A phenylalanine on a helix of the ribonuclease VapC from Brevundimonas lay beneath a cluster of side chains from a 63-residue, two-helix minibinder. All structures here were computed, and every statement about binding rests on scoring those models, not on measurement.

Target sequence: MTAVIDASVLAKWFVEEDDTAAARRLQKLKLFAPDLLIVETTNVLWKKVRLGGFDSAFLAPAVRVMRHANLTLIDSLTLADRAVEIAVRLNHAVYDCYYLALAEQRNAPMVSADDRLGRKLAAAPGVTPAKIVGLAAFVADLSENHND

Starting binder: MARRSRDDRDRDRRRRRERFEQQLRGLADLFGNISPNLDDDEADEFRRELARLRRLYERLARD

The two are predicted to dock like this:
Amino acid sequence: MTAVIDASVLAKWFVEEDDTAAARRLQKLKLFAPDLLIVETTNVLWKKVRLGGFDSAFLAPAVRVMRHANLTLIDSLTLADRAVEIAVRLNHAVYDCYYLALAEQRNAPMVSADDRLGRKLAAAPGVTPAKIVGLAAFVADLSENHND
Amino acid sequence: MARRSRDDRDRDRRRRRERFEQQLRGLADLFGNISPNLDDDEADEFRRELARLRRLYERLARD
């Protein structure tokens, strides 16, 4: 199974939160993202450093791990035209629409822990065939065991 | 009355050490998951990074 992930998911691998266990289950899957994911996730971690919830000594190691995770990074420039089309139709921030463009291209769900984009997409059917799935829901579907 | 006690400062230091340890443990677990994908030079670099962070933790635990 494959998925496109965003920074709301990836950051949880480094910062202990309520759904970190769910996010960590994705580490064994084949994951895709636009390469801007690294920039966005680094910025999320930096904001947590400023708030005292993440020690700055871990920033460089975190970036190194992201580069080597089982995560295929796609050149965001190849997604730009489609991302702009989606952003205009959704009236939404363009960088989030890169993830939808990639999910569409790969015929794979976008997994996010932030439901804002998913709510906009649900209110605007027909903008893209891409689907957004919440992190908890996606991990529940991953459990192939009878002990879900 | 606004002044912090020694017990408050000790509690804050303990919480900081605990958070650092949690982050170190999480990073070591991630390294274990990605290490089959690394070449020898990359794996050695990560091991040195983890060792450096562990030494920093030990200094924090003593202070």
């Amino acid at each position: 199974m494959t998925a496109v992930i965003d920074a709301s998911v990836l950051a949880k691998w480094f910062v202990e939160e309520d759904d970190t266990a769910a996010a960590r289950r994705l580490q064994k899957l084949k994951l895709f993202a636009p390469d801007l994911l690294i920039v966005e996730t680094t910025n999320v971690l930096w904001k947590k450093v400023r708030l005292g919830g993440f020690d700055s000594a871990f920033l460089a190691p975190a970036v190194r791990v992201m580069r080597h995770a089982n995560l295929t990074l796609i050149d965001s420039l190849t997604l730009a035209d489609r991302a702009v089309e989606i952003a205009v139709r959704l009236n939404h921030a363009v960088y989030d629409c890169y993830y939808l463009a990639l999910a569409e291209q790969r015929n794979a769900p976008m997994v996010s822990a932030d439901d804002r984009l998913g709510r906009k997409l649900a209110a605007a059917p027909g903008v893209t065939p891409a689907k957004i799935v919440g992190l908890a829901a996606f991990v529940a579907d991953l459990s192939e065991n009878h002990n879900d | 009355m606004a002044r912090r006690s020694r017990d408050d400062r000790d509690r804050d230091r303990r919480r900081r050490r605990e958070r650092f340890e949690q982050q170190l443990r999480g990073l070591a677990d991630l390294f274990g998951n990605i290490s089959p994908n690394l070449d020898d030079d990359e794996a050695d670099e990560f091991r040195r990074e983890l060792a450096r962070l562990r030494r920093l933790y030990e200094r924090l635990a003593r202070d």

That phenylalanine, target F58, met binder F20, Q23, L24, L27 and L53. The site continued past target P61, R64 and V65 to H68, with W13, F14 and Q27 alongside. Each mutant was compared with the working design, the best found up to that point.

The first mutant was Q23V + L24W + E45Y. Binder Q23 and L24 had rested on target F58, Q23 also touching F54 and hydrogen-bonding to the D55 backbone, while E45 formed a salt bridge with R64. The mutant was expected to be a weaker binder. No reliable complex emerged, perhaps because polar contacts were removed while bulk was added.

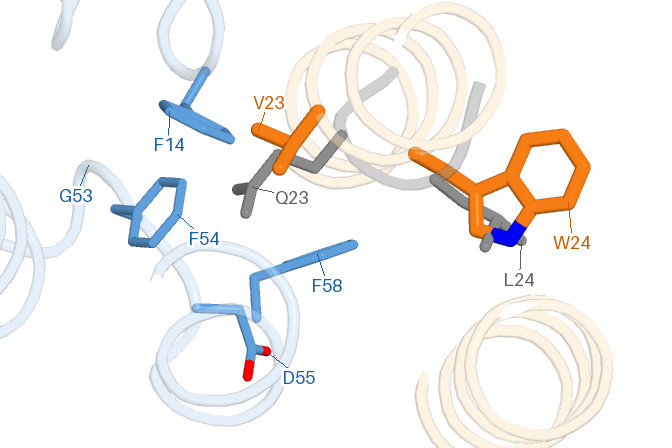
Q23V and L24W near target F54, D55 and F58, with old side chains gray, new ones orange and target residues blue. Only one of the repeated predictions is pictured each time, with dashes for its possible hydrogen bonds; the description keeps to bonds found in a majority of the models.

L38H + E42Y altered a leucine that lay against target H68 and a glutamate that only grazed it. Predicted affinity decreased. Y42 reached H68, but H38 made no lasting contact, suggesting that the tyrosine did not compensate for the leucine.

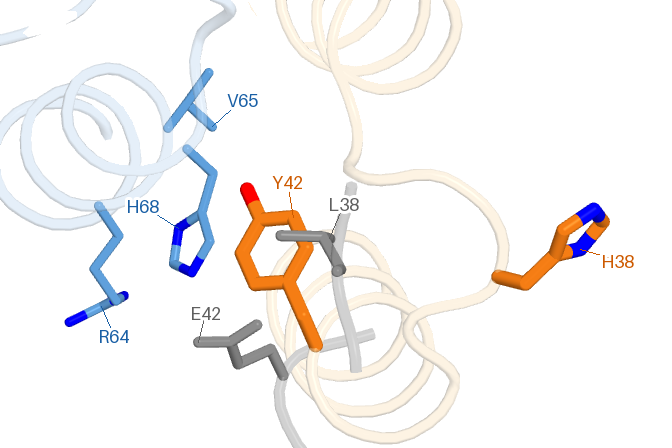
E42Y and L38H beside target R64, V65 and H68.

In R19M + F20E + L53Q, the arginine had hydrogen-bonded to the backbone of target G52, the phenylalanine had covered D55 and F58, and the leucine had met A57 and F58. The combination was predicted to be strongly deleterious, and the binding mode became uncertain. Polar replacements probably suited the F58 ring poorly, and E20 may have been repelled by D55.

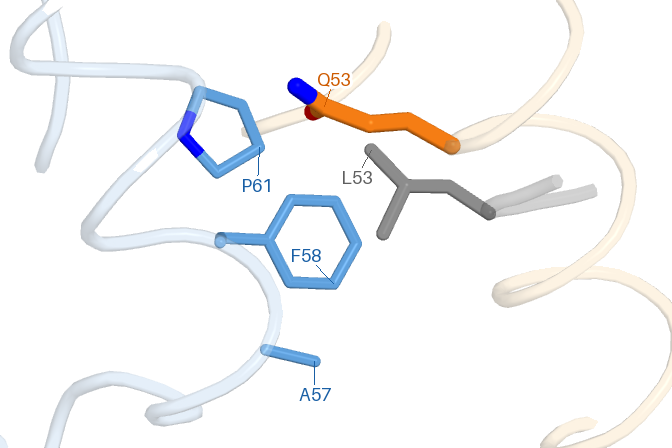
L53Q near target A57, F58 and P61.

F20Y + E42R + L53Y changed the same neighbors of target F58, along with the glutamate at the edge of H68. This set was expected to hurt. The model could not place the binder reliably, so crowding by the tyrosines remained only a possible explanation.

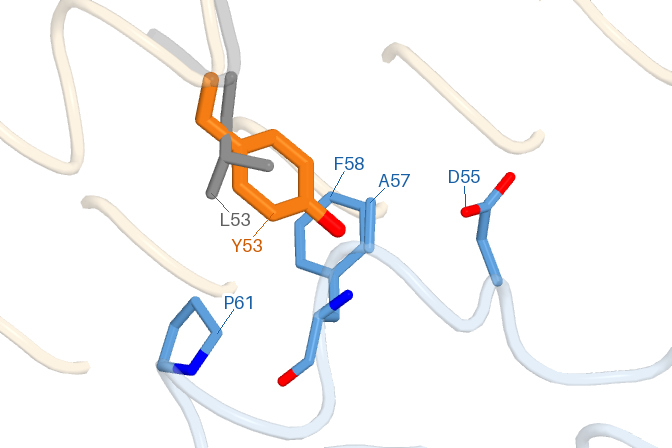
L53Y, overlaid on the working design's pose, with target D55, A57, F58 and P61.

E42L + L53W again replaced the glutamate skirting target H68 and the leucine on A57 and F58. It ranked far worse, with no dependable pose. Tryptophan retained the hydrophobic character of leucine, so its size or shape may have been at fault, although E42L could have contributed.

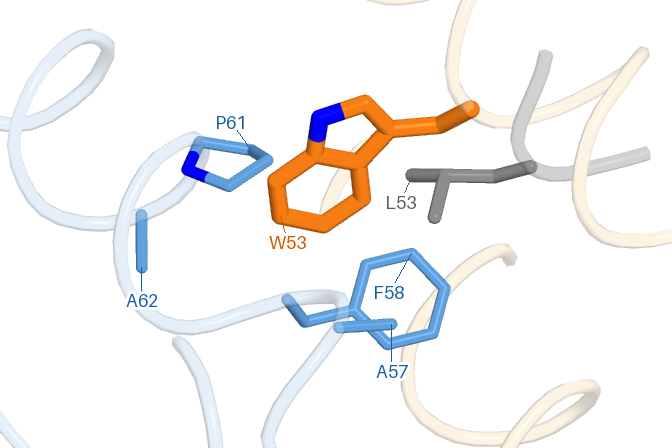
L53W among target A57, F58, P61 and A62.

Q23N + D29E shortened the amide that touched target F54, D55 and F58 and lengthened an aspartate with no regular partner. Predicted affinity increased, and this mutant became the working design. N23 kept the glutamine's contacts, while E29 formed a salt bridge with target R24. The extra reach plausibly helped, but the substitutions were not tested separately.

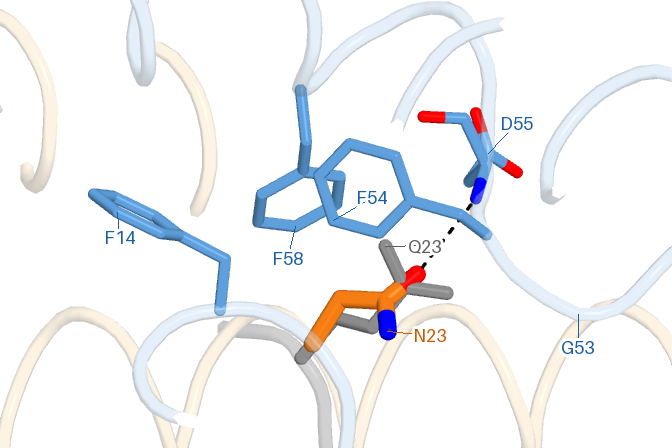
Q23N beside target F54, D55 and F58.

N23Y + L24F + L27Y placed aromatic rings at positions that all bordered target F58, with N23 also bonded to the D55 backbone and L27 touching F14. The mutant was expected to be a much weaker binder. It had no well-defined pose, perhaps because this closely packed surface lacked room for the rings.

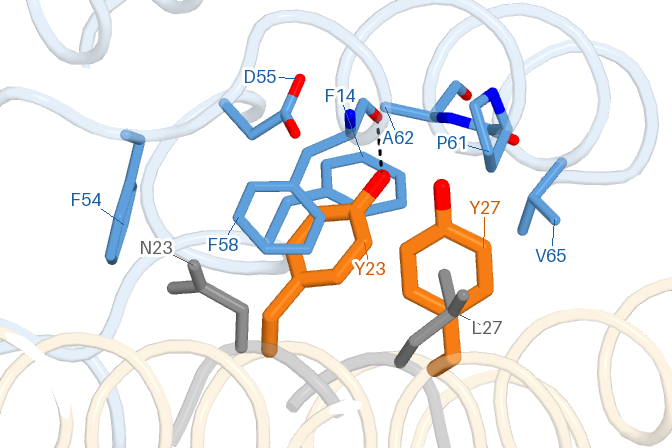
N23Y and L27Y near target F14, F54, F58 and P61.

I34F + R52Y replaced an isoleucine on target H68 and A69 and an arginine close to the like-charged R64. The pair ranked worse. F34 extended to W13 and Q27, Y52 found no stable partner, and binder E42 lost H68. The larger ring may have shifted the fit, though the contacts gave no clear cause.

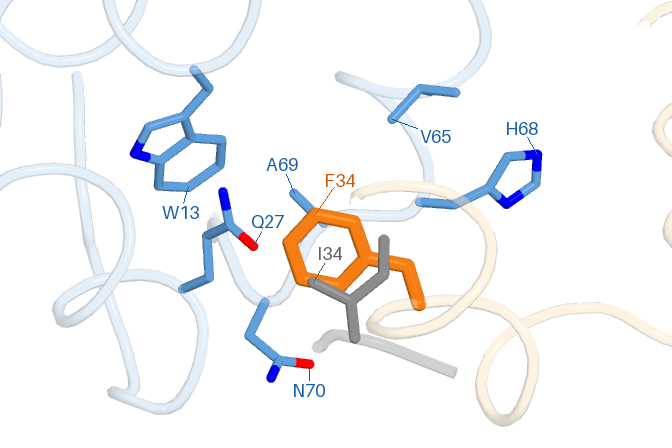
I34F among target W13, Q27, H68 and A69.

F20M + I34N involved the ring over target D55 and F58 and the isoleucine on H68 and A69. Predicted affinity fell sharply, and no convincing complex was obtained. Weakening hydrophobic packing at both ends of the site was a likely reason.

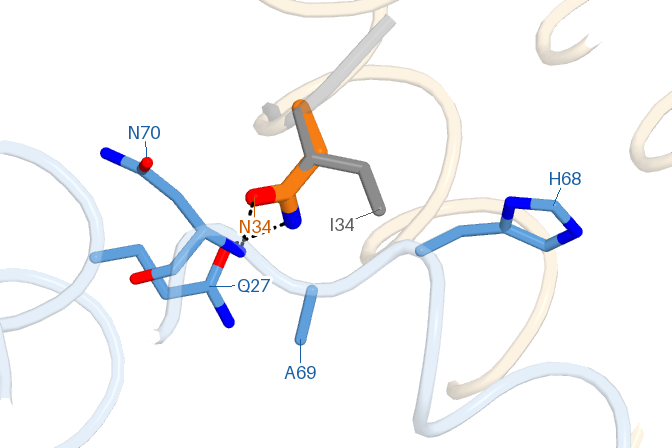
I34N near target Q27, H68, A69 and N70.

E49D shortened a glutamate that lay on target P61 and paired with R64. The substitution was predicted to be beneficial and was carried forward. D49 preserved both interactions, while binder N23 traded its backbone hydrogen bond from D55 to E16, Q22 reached E16 and L27 left F58. The shorter acid may have let the binder settle differently without giving up the salt bridge.

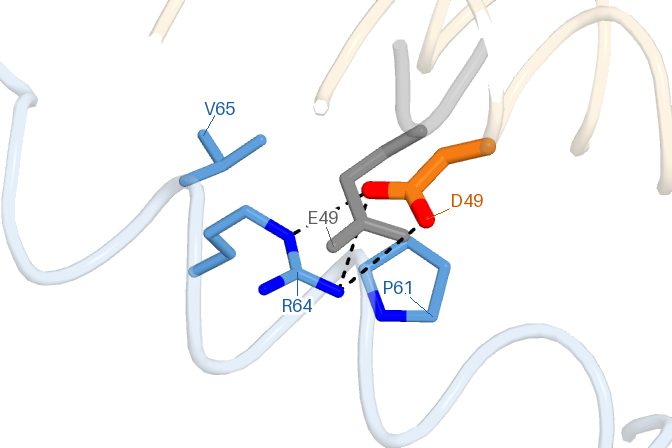
E49D beside target P61, R64 and V65.

N33V removed an amide that hydrogen-bonded to target Q27. It was predicted to be neutral and was not retained. V33 only brushed Q27, so the bond appeared dispensable in this background, or was offset as binder L27 regained F58 and P61.

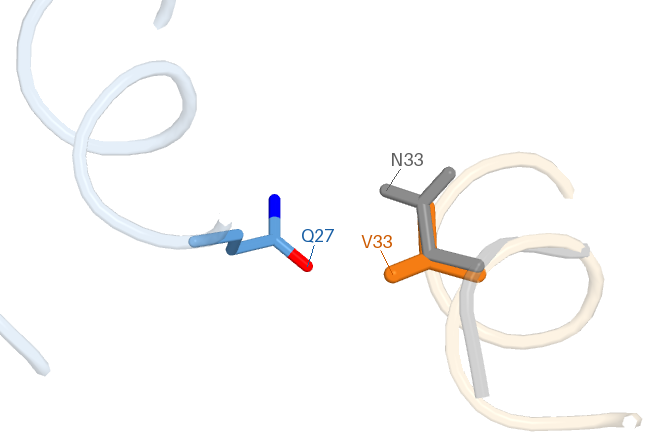
N33V next to target Q27.

In L30T + E42Q + R52F, the leucine had touched target W13, F14, Q27 and V65, the glutamate had rested on H68, and the arginine had bonded to the A57 backbone. The mutant was expected to be a stronger binder and became the working design. T30 gave up the aromatic contacts but hydrogen-bonded to Q27, Q42 stayed on H68, and F52 had no consistent partner. The new bond and the removal of a positive charge near R64 could both have helped.

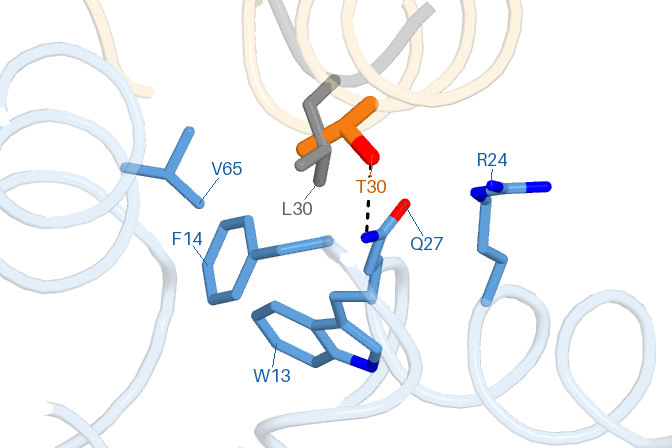
L30T among target W13, F14, Q27 and V65.

L27M + E29R + I34L changed a leucine on target P61, the glutamate paired with R24, and an isoleucine on V65 and A69. Predicted affinity was essentially unchanged, and the working design stood. M27 still met P61, and L34 touched H68 and A69. R29 put like charge beside R24, and binder E45 exchanged its R64 salt bridge for a hydrogen bond to H68. Either those ion pairs contributed modestly or other changes masked their loss.

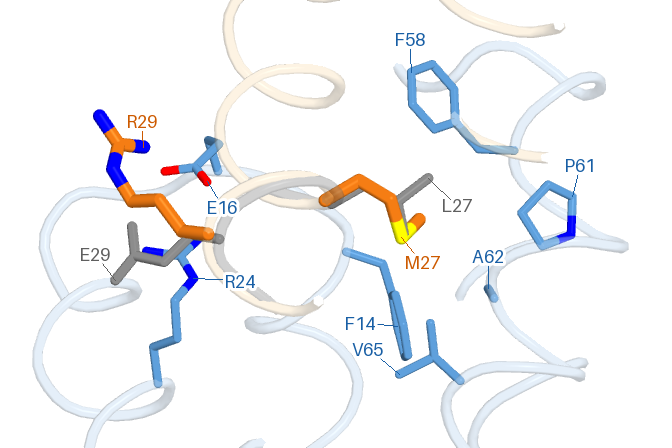
L27M and E29R near target R24, F58 and P61.

T30I + N33V + I34Q replaced the threonine and asparagine bonded to target Q27 and the isoleucine on V65 and A69. This combination ranked far worse. I30 moved onto W13 and F14, V33 merely touched Q27, and Q34 bonded to Q27 and the N70 backbone. Since N33V had been tolerated earlier, suspicion fell on positions 30 and 34, both of which had left V65.

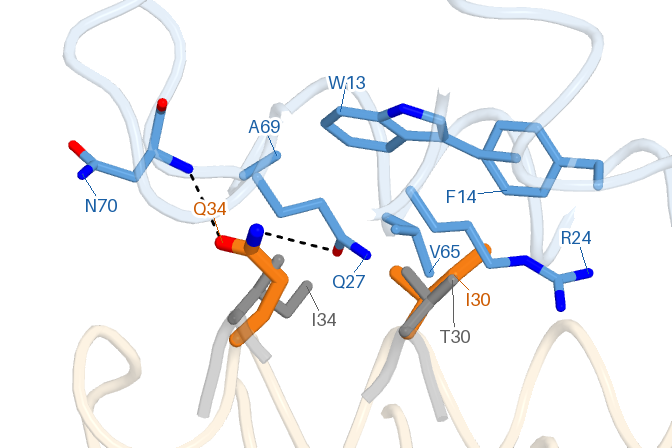
T30I and I34Q near target W13, F14, Q27, V65 and N70.

T30I + F52R exchanged the threonine on target Q27 and V65 and a phenylalanine with no regular target contact. The pair was expected to hurt. I30 added packing on W13 and F14 but could not hydrogen-bond to Q27, and R52 brought positive charge back near R64. The result supported the earlier gain at these positions without separating them.

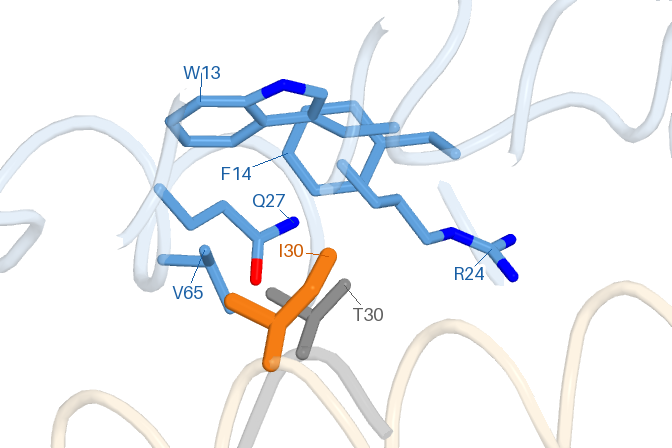
T30I beside target W13, F14, Q27 and V65.

D8E + G26A altered an aspartate with no sustained target contact and a glycine that skimmed target E16 and R24. The mutant was expected to be a weaker binder. E8 remained unengaged, A26 met F14, and binder Q22 and N23 both lost E16. Even a methyl group may have been enough to displace the helix here.

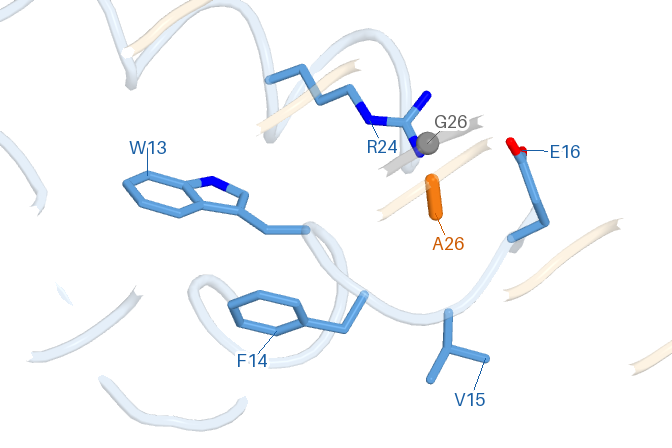
G26A near target F14, E16 and R24.

Q42A + F46I + L53D replaced the glutamine on target H68, the ring spanning R64, V65 and H68, and the leucine on A57 and F58. It was predicted to be highly deleterious, and the pose could not be trusted. Reduced packing and a carboxylate beside F58 were plausible causes.

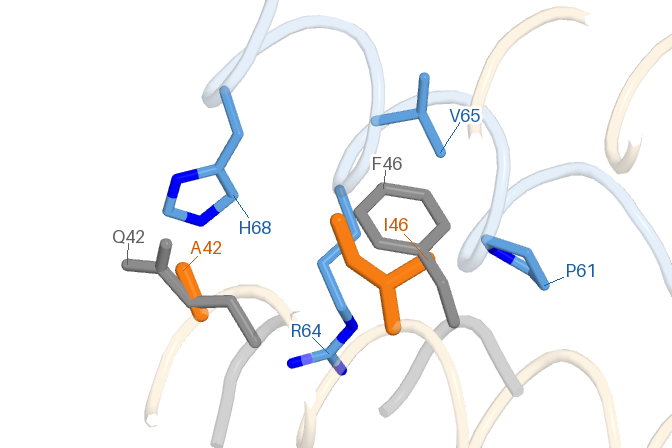
F46I and Q42A near target R64, V65 and H68.

The best design overall carried Q23N + D29E + L30T + E42Q + E49D + R52F. It ranked far better than the start, and its interface was predicted with confidence.

Final binder: MARRSRDDRDRDRRRRRERFEQNLRGLAETFGNISPNLDDDQADEFRRDLAFLRRLYERLARD

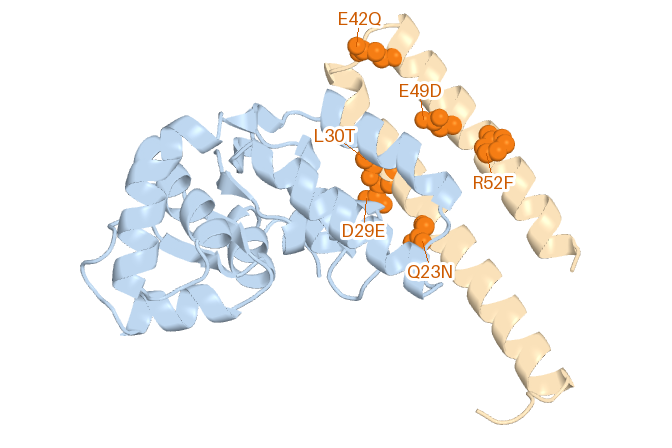
The final complex, with the target pale blue, the binder pale orange and side chains that differ from the start as orange spheres.

The predictions favored hydrophobic cover for target F58 from binder F20, L24 and L53, extended along P61, V65 and H68 by L27, I34, L38 and F46. Every mutant that changed position 20, 24 or 53 lost a reliable pose, although none changed one of them alone. Positions 27 and 34 appeared to accept similar aliphatic side chains.

Around this core, the models preferred compact polar residues: asparagine at 23 by the target backbone, threonine at 30 by Q27, and aspartate at 49 by R64, the only gain traced to a single substitution. Glutamate at 29 complemented R24 without appearing essential, and glycine at 26 seemed to allow a close approach to E16. The predictions argued against added aromatic bulk around F58, polar replacements at 20, 34 or 53 and, more tentatively, positive charge near R64.